The surface this antibody Fv covers is mostly helical, with neighbouring loops and strands adding a mix of greasy and acidic side chains. It belongs to a bacterial ABM domain-containing protein.

Target: MAIVVKYDVQGMDASRYDEIIRQLAAIGQGEPDGRMYHICYGDSERLQVIDVFEDYDRLNAFGQQLLPILQRLGIEVQPEAIEVYNIIEGRAD

Starting design: VH: EVQLQQSGAELVRPGALVKLSCKASGFTGRSYEIHWVKQRPEQGLEWIGWIRPYDGKTIYDPRFRGKASITADTSSNTAYLQLSSLTSEDAAVYYCATLHSVINTLTSYWGQGTTLTVSA VL: DIQMTQSPSSLFASLGGKVTITCKASQDIYRLLAWFQHKPGKGPRLLIHYASRLEPGIPSRFSGSGSGRDYSFSISNLEPEDIATYYCLQNYNLYTFGGGTKLEIK

Co-folded model of the target and the binder:
């Protein structure tokens, strides 16, 4: 059962976001197992993230890798995980 | 509102088997885990394991493998804790609960507890 | 697996005073630590999650702190209803409760 995660990030600008992405990639988590979508949105001084995972197990495994990175960078999140009812893929061509 | 209602007190003989129940209500989705926790007199709390009722997945503390079996019936929204080969060490209060996961922050709800007494 | 060492096992304190309880993990748990209050005849009550985040409705005289392996929980302005046993819980990898701290108030 797919899960949407709203991270509710505290005070994340673009440089901090880019550093998280770099550190995730460095440990092989740039494209984590079971993450279907990663969406970073908002102003470059106040970014937010939504992920979609294929299930809770994949989400929690990623969380175990993510939280150490967030703590080293002093980044606070208050994630909310919500069941996906449906996903409709669009066409972008 | 989320509620966890547990079955009543049990008095059982050594070597027997018992099955405790925890009926869940008020959840807004299917993606929750029901945890079981043991509390012996003069002892602390011990985590036994959890079940995700939606798909029946279970995880156990290694110390409870072979002692505990956690199941669920999705049609009745009820989780079960089965304890086998009972000894005096199994006499305790057993709680069902929800607990935080690594990412998900579902707040913690607890049942009222079920007292299990083991006597000859 | 992750072991949690909670200290002290029991405390006596005065009304209006302050107490501090500690938990030490056998490895880094990345602030994935909760504090619970347990009174006889009731299920445990969650007070704090993620080391320092108070649950809604919990008075600010309860506090938590820590990182890495070392975590602390404090109650200031002790009240009679604070008589209870307190537990930490790590949830980074599986779930492990600390041994508990029984608080008595005189």
């Amino acid at each position: 059962m797919a899960i949407v995660v709203k991270y509710d990030v505290q005070g994340m600008d673009a440089s901090r976001y880019d550093e998280i992405i770099r550190q995730l990639a460095a440990i092989g988590q740039g494209e984590p197992d079971g993450r279907m979508y990663h969406i970073c949105y908002g102003d470059s001084e106040r970014l937010q993230v939504i992920d979609v995972f294929e299930d809770y197990d994949r989400l929690n495994a990623f969380g175990q890798q993510l939280l150490p990175i967030l703590q080293r960078l002093g980044i606070e999140v208050q994630p909310e995980a919500i069941e996906v009812y449906n996903i409709i893929e669009g066409r972008a061509d | 509102e989320v509620q966890l209602q547990q079955s009543g007190a049990e008095l059982v003989r050594p070597g027997a088997l018992v099955k405790l129940s925890c009926k869940a209500s008020g959840f807004t989705g299917r993606s929750y885990e029901i945890h079981w926790v043991k509390q012996r007199p003069e002892q602390g709390l011990e985590w036994i394991g959890w079940i995700r009722p939606y798909d029946g997945k279970t995880i156990y503390d290694p110390r409870f493998r072979g002692k505990a079996s956690i199941t669920a019936d999705t049609s009745s929204n009820t989780a079960y804790l089965q304890l086998s080969s009972l000894t005096s060490e199994d006499a305790a209060v057993y709680y069902c609960a929800t607990l935080h996961s690594v990412i998900n922050t579902l707040t913690s709800y607890w049942g009222q507890g079920t007292t299990l007494t083991v006597s000859a | 697996d992750i072991q949690m060492t909670q200290s002290p096992s029991s405390l006596f304190a005065s009304l209006g005073g302050k107490v501090t309880i500690t938990c030490k993990a056998s490895q880094d748990i990345y602030r994935l630590l909760a504090w619970f209050q347990h009174k006889p005849g009731k299920g445990p009550r969650l007070l704090i999650h993620y080391a320092s985040r108070l649950e809604p409705g919990i008075p600010s005289r309860f506090s938590g702190s820590g990182s890495g392996r070392d975590y602390s929980f404090s109650i200031s302005n002790l009240e009679p209803e604070d008589i209870a046993t307190y537990y930490c819980l790590q949830n980074y990898n599986l779930y492990t409760f600390g041994g508990g701290t029984k608080l008595e108030i005189k």

Residues are numbered sequentially along each chain, not by an antibody scheme. All structures and outcomes here are computed and would need confirming at the bench. Each round mutates the current lead, initially the starting design.

## Round 1: heavy-chain Y54S

Problem: Heavy-chain Y54, in CDR-H2, rests against target M1. What does Y54S do to affinity?

Solution: It lowers predicted affinity sharply, so Y54 stays. The variant has no reliable docked position. Serine may be too small to fill the space a ring occupies here.

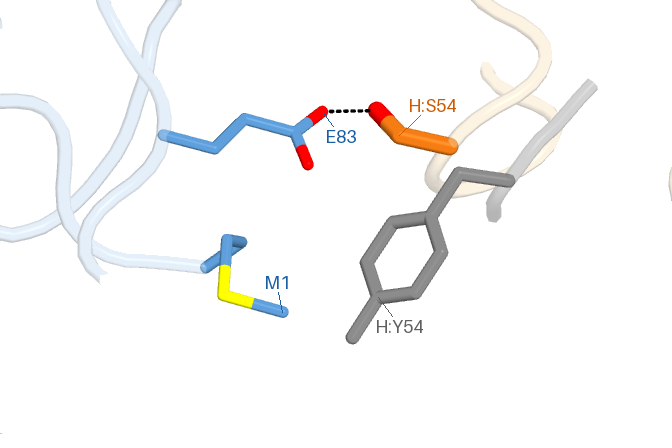
Heavy-chain Y54S, with the old side chain gray, the new one orange, and target M1 and E83 blue. In every panel, a dashed line is a polar contact in that particular model; the text goes by what most predictions agree on, which may be fewer bonds.

## Round 2: heavy-chain G29L

Problem: Heavy-chain G29, in CDR-H1, grazes target E83. Claim: G29L makes a better binder. Agree or disagree?

Solution: Disagree; predicted binding is far worse, and G29 stays. No convincing binding arrangement emerges, perhaps because the loop needs glycine's small size or flexibility.

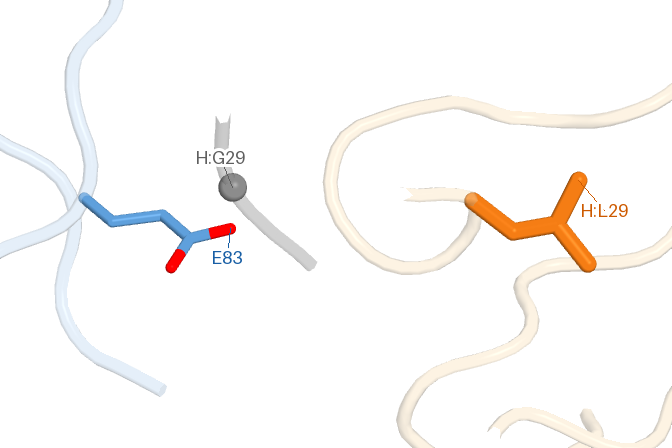
Heavy-chain G29L near target E83, overlaid on the earlier pose.

## Round 3: heavy-chain I103M

Problem: Heavy-chain I103, in CDR-H3, contacts target L59, G63 and P79, and its backbone hydrogen-bonds to N60. How does I103M affect recognition?

Solution: Predicted recognition improves greatly, making this the current lead. Methionine nestles among target Y7, G63, L66, L67 and P79. Its longer, unbranched side chain probably fits this hydrophobic patch better.

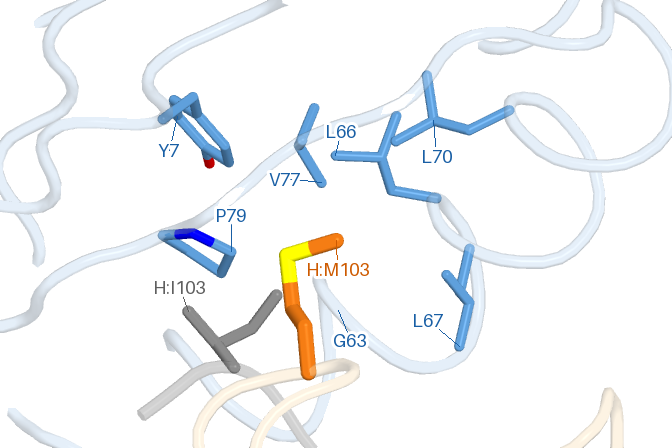
Heavy-chain I103M among target Y7, G63, L66, L67 and P79.

## Round 4: heavy-chain R52F

Problem: Heavy-chain R52, in CDR-H2, forms a salt bridge with target D57. With R52F, does the binder hold on any differently?

Solution: Yes, its predicted hold is far weaker, so R52 remains. Phenylalanine touches target M1, but the salt bridge goes, as do CDR-H1 contacts with target M1, Y56 and E83. A greasy contact seems a poor trade for the charge pair.

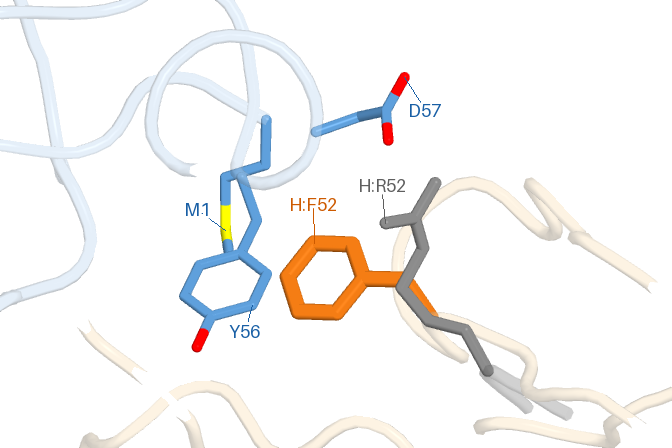
Heavy-chain R52F with target M1, Y56 and D57.

## Round 5: light-chain L32Q

Problem: Light-chain L32, in CDR-L1, leans on target L67. What happens to affinity with L32Q?

Solution: Predicted affinity falls, and L32 is kept. Glutamine still meets target L67, but light-chain Y30 and Y50 lose their hydrogen bonds to target Q71. A polar amide may sit badly against leucine and unsettle its neighbours.

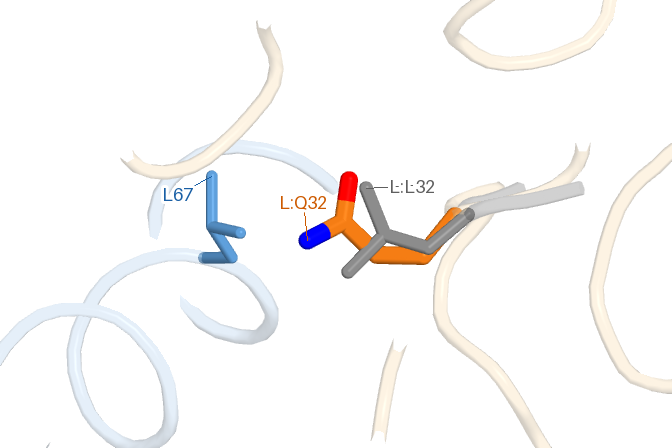
Light-chain L32Q beside target L67.

## Round 6: light-chain Y50D

Problem: Light-chain Y50, in CDR-L2, hydrogen-bonds to target Q71. Claim: Y50D beats the current lead. Agree or disagree?

Solution: Disagree; it is predicted to bind worse, so Y50 stays. Aspartate bonds to target Q78 instead. CDR-H3 gains some contacts, but heavy-chain M103 leaves target P79 and light-chain Y30 loses its bond to target Q71. The losses apparently outweigh the gains.

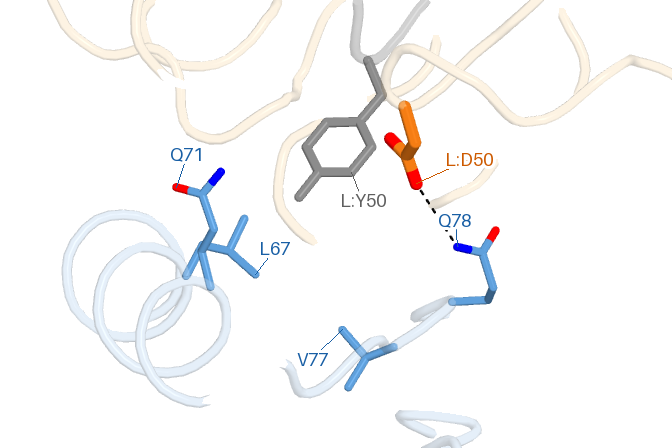
Light-chain Y50D with target L67, Q71, V77 and Q78.

## Round 7: light-chain R53T

Problem: Light-chain R53, in CDR-L2, makes a salt bridge with target E76. What is the effect of R53T on recognition?

Solution: Modelled recognition suffers, and R53 remains. Threonine makes no lasting contact, and light-chain Y50 loses its bond to target Q71. Threonine is probably too short to reach target E76.

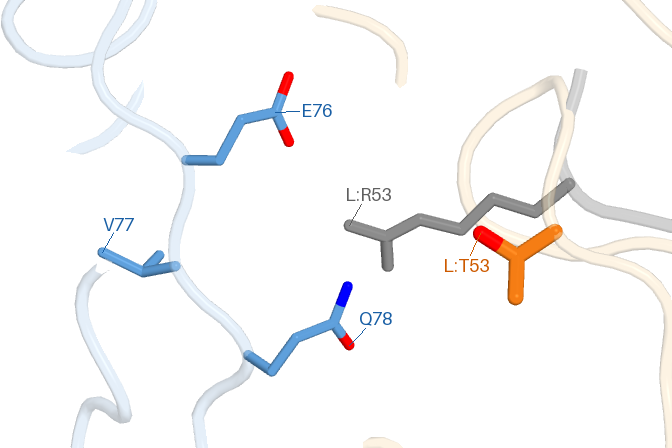
Light-chain R53T with target E76, V77 and Q78.

## Round 8: heavy-chain K57I

Problem: Heavy-chain K57, in CDR-H2, lies against target D57 in a salt bridge. Does swapping in K57I change the binder's hold?

Solution: Yes, it is predicted to lose much of its hold, so K57 stays. The variant finds no dependable pose, plausibly because isoleucine cannot pair with the acid.

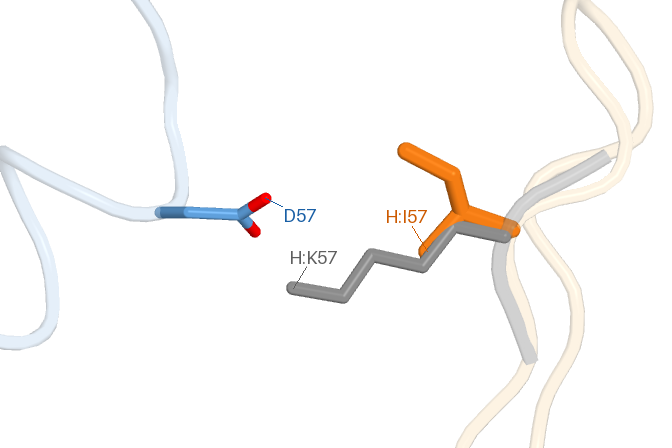
Heavy-chain K57I near target D57, overlaid on the earlier pose.

## Round 9: heavy-chain S101K

Problem: Heavy-chain S101, in CDR-H3, only brushes target N60. What does S101K do to affinity?

Solution: It raises predicted affinity and joins I103M in the current lead. Lysine lies against target N60 and hydrogen-bonds to it through its own backbone. Heavy-chain M103 also gains contact with target F53, and heavy-chain N104 with target L67. With no new salt bridge, the benefit may come from a better-seated loop.

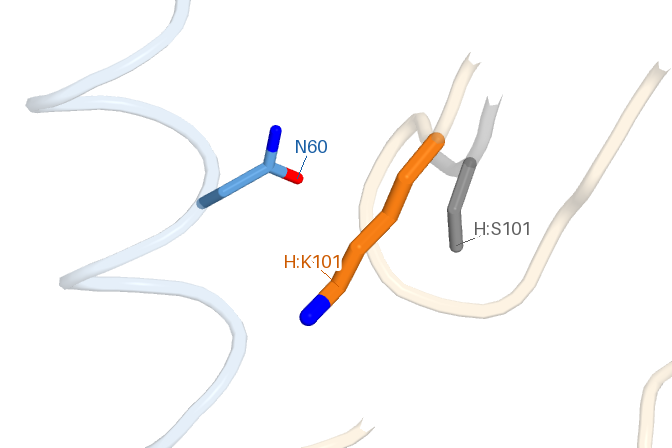
Heavy-chain S101K beside target N60.

## Round 10: heavy-chain R30Y

Problem: Heavy-chain R30, in CDR-H1, hydrogen-bonds through its backbone to target E83. Claim: R30Y improves binding. Agree or disagree?

Solution: Disagree; predicted binding is about equal, and R30 is retained. Tyrosine keeps the bond and adds contact with target M1, while light-chain R31 slips off target Q71. A backbone bond presumably depends little on the side chain.

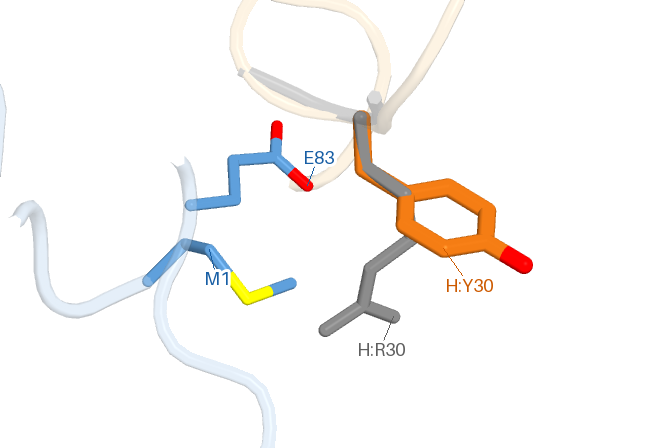
Heavy-chain R30Y with target M1 and E83.

## Round 11: light-chain R31S

Problem: Light-chain R31, in CDR-L1, contacts target Q71 and forms a salt bridge with E76. How does recognition respond to R31S?

Solution: Predicted recognition is essentially the same, so R31 stays. Serine just skims target Q71, and heavy-chain M103 picks up target L66. The bridge looks dispensable, perhaps because light-chain R53 also pairs with target E76.

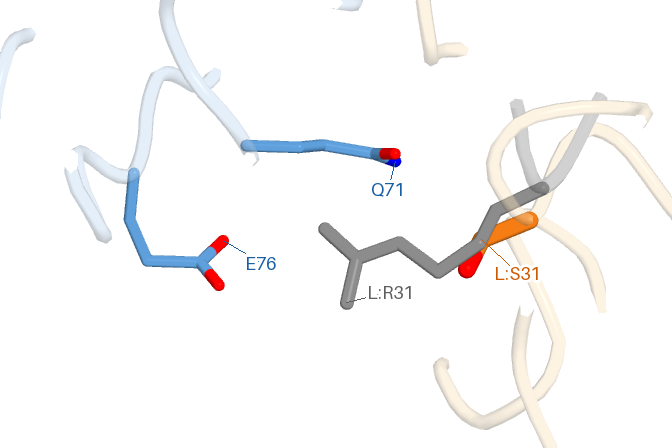
Light-chain R31S with target Q71 and E76.

## Round 12: light-chain Y50S

Problem: Light-chain Y50 still hydrogen-bonds to target Q71. Does the binder grip differently with Y50S?

Solution: Yes, its modelled grip weakens, and Y50 is kept. Serine has no stable target contact, and target Q71 also loses its bond with light-chain Y30 and its packing with light-chain R31. As with aspartate, a short side chain seems unable to support this cluster.

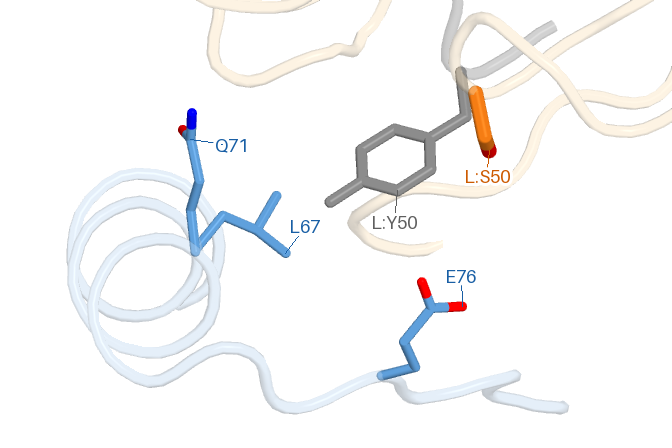
Light-chain Y50S with target L67, Q71 and E76.

## Round 13: heavy-chain Y54H

Problem: Heavy-chain Y54 still rests on target M1. What does Y54H mean for affinity?

Solution: Predicted affinity is about unchanged, and Y54 stays. Histidine makes no persistent target contact, so contacts alone don't explain why it is tolerated when serine, in an earlier lead, is not. A ring may help shape the loop.

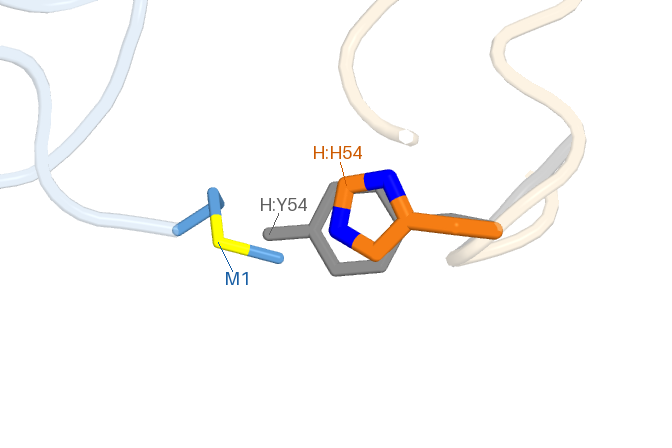
Heavy-chain Y54H near target M1.

## Round 14: light-chain R53Y

Problem: Light-chain R53 pairs with target E76 and hydrogen-bonds to the backbone of target V77. Claim: R53Y binds better. Agree or disagree?

Solution: Disagree; the prediction is about even, so R53 remains. Tyrosine replaces those interactions with a hydrogen bond to target E76. Set beside threonine, this suggests that reach matters more than charge.

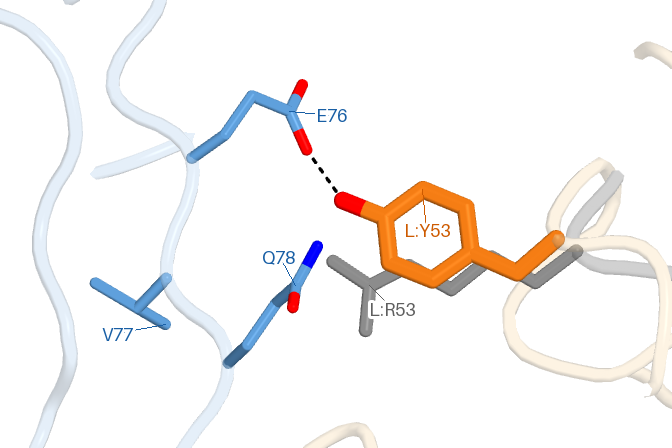
Light-chain R53Y with target E76, V77 and Q78.

## Round 15: light-chain R31L

Problem: Light-chain R31 still meets target Q71 and E76. Does R31L alter the binder's hold?

Solution: Not really; the predicted hold is much as before, and R31 stays. Leucine keeps the contact with target Q71 without the salt bridge, and heavy-chain M103 gains target L66. As with serine, the charge seems optional.

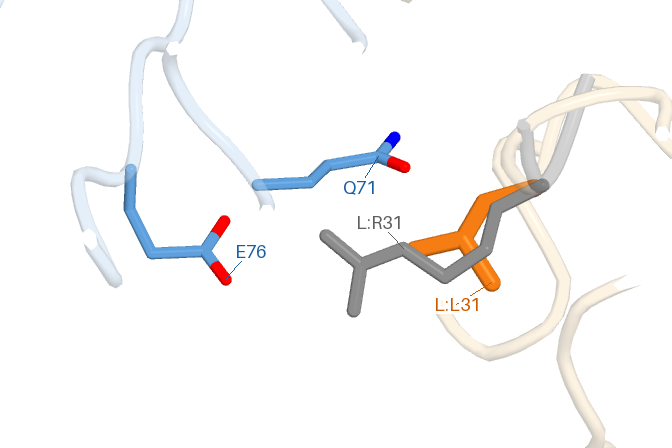
Light-chain R31L with target Q71 and E76.

## What this target wants

The best design carries heavy-chain S101K/I103M and is predicted to bind far better than the start, with a confidently modelled interface.

Final design: VH: EVQLQQSGAELVRPGALVKLSCKASGFTGRSYEIHWVKQRPEQGLEWIGWIRPYDGKTIYDPRFRGKASITADTSSNTAYLQLSSLTSEDAAVYYCATLHKVMNTLTSYWGQGTTLTVSA VL: DIQMTQSPSSLFASLGGKVTITCKASQDIYRLLAWFQHKPGKGPRLLIHYASRLEPGIPSRFSGSGSGRDYSFSISNLEPEDIATYYCLQNYNLYTFGGGTKLEIK

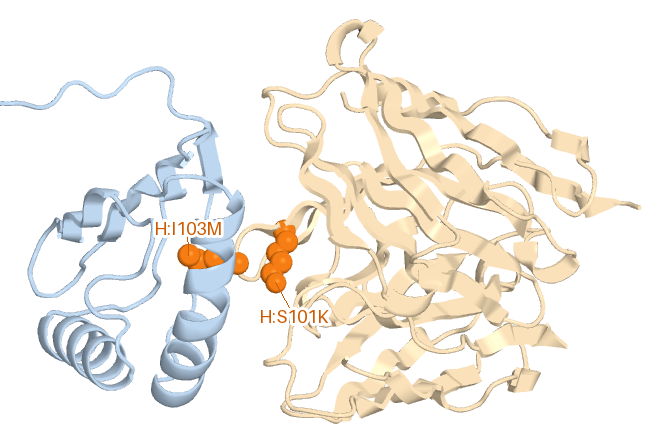
The final complex, with the target pale blue, the binder pale orange and heavy-chain S101K/I103M as orange spheres.

At the centre, the predictions favor a long, flexible hydrophobic side chain at heavy-chain 103, where methionine meets target Y7, F53, L59, G63 and P79, supported by heavy-chain K101 against target N60. They also favor positive charges at heavy-chain 52 and 57 facing target D57, glycine at heavy-chain 29, and a ring at heavy-chain 54.

On the light chain, they favor leucine at 32 against target L67, tyrosine at 50 for target Q71, and a side chain at 53 long enough to bond with target E76. Heavy-chain 30 and light-chain 31 tolerate the replacements tried, with no clear gain.

For predicted binding, the changes to avoid are trading the salt bridges to target D57 for greasy residues, adding bulk at heavy-chain 29, making light-chain 32 polar, and putting short side chains at heavy-chain 54 or light-chain 50 and 53.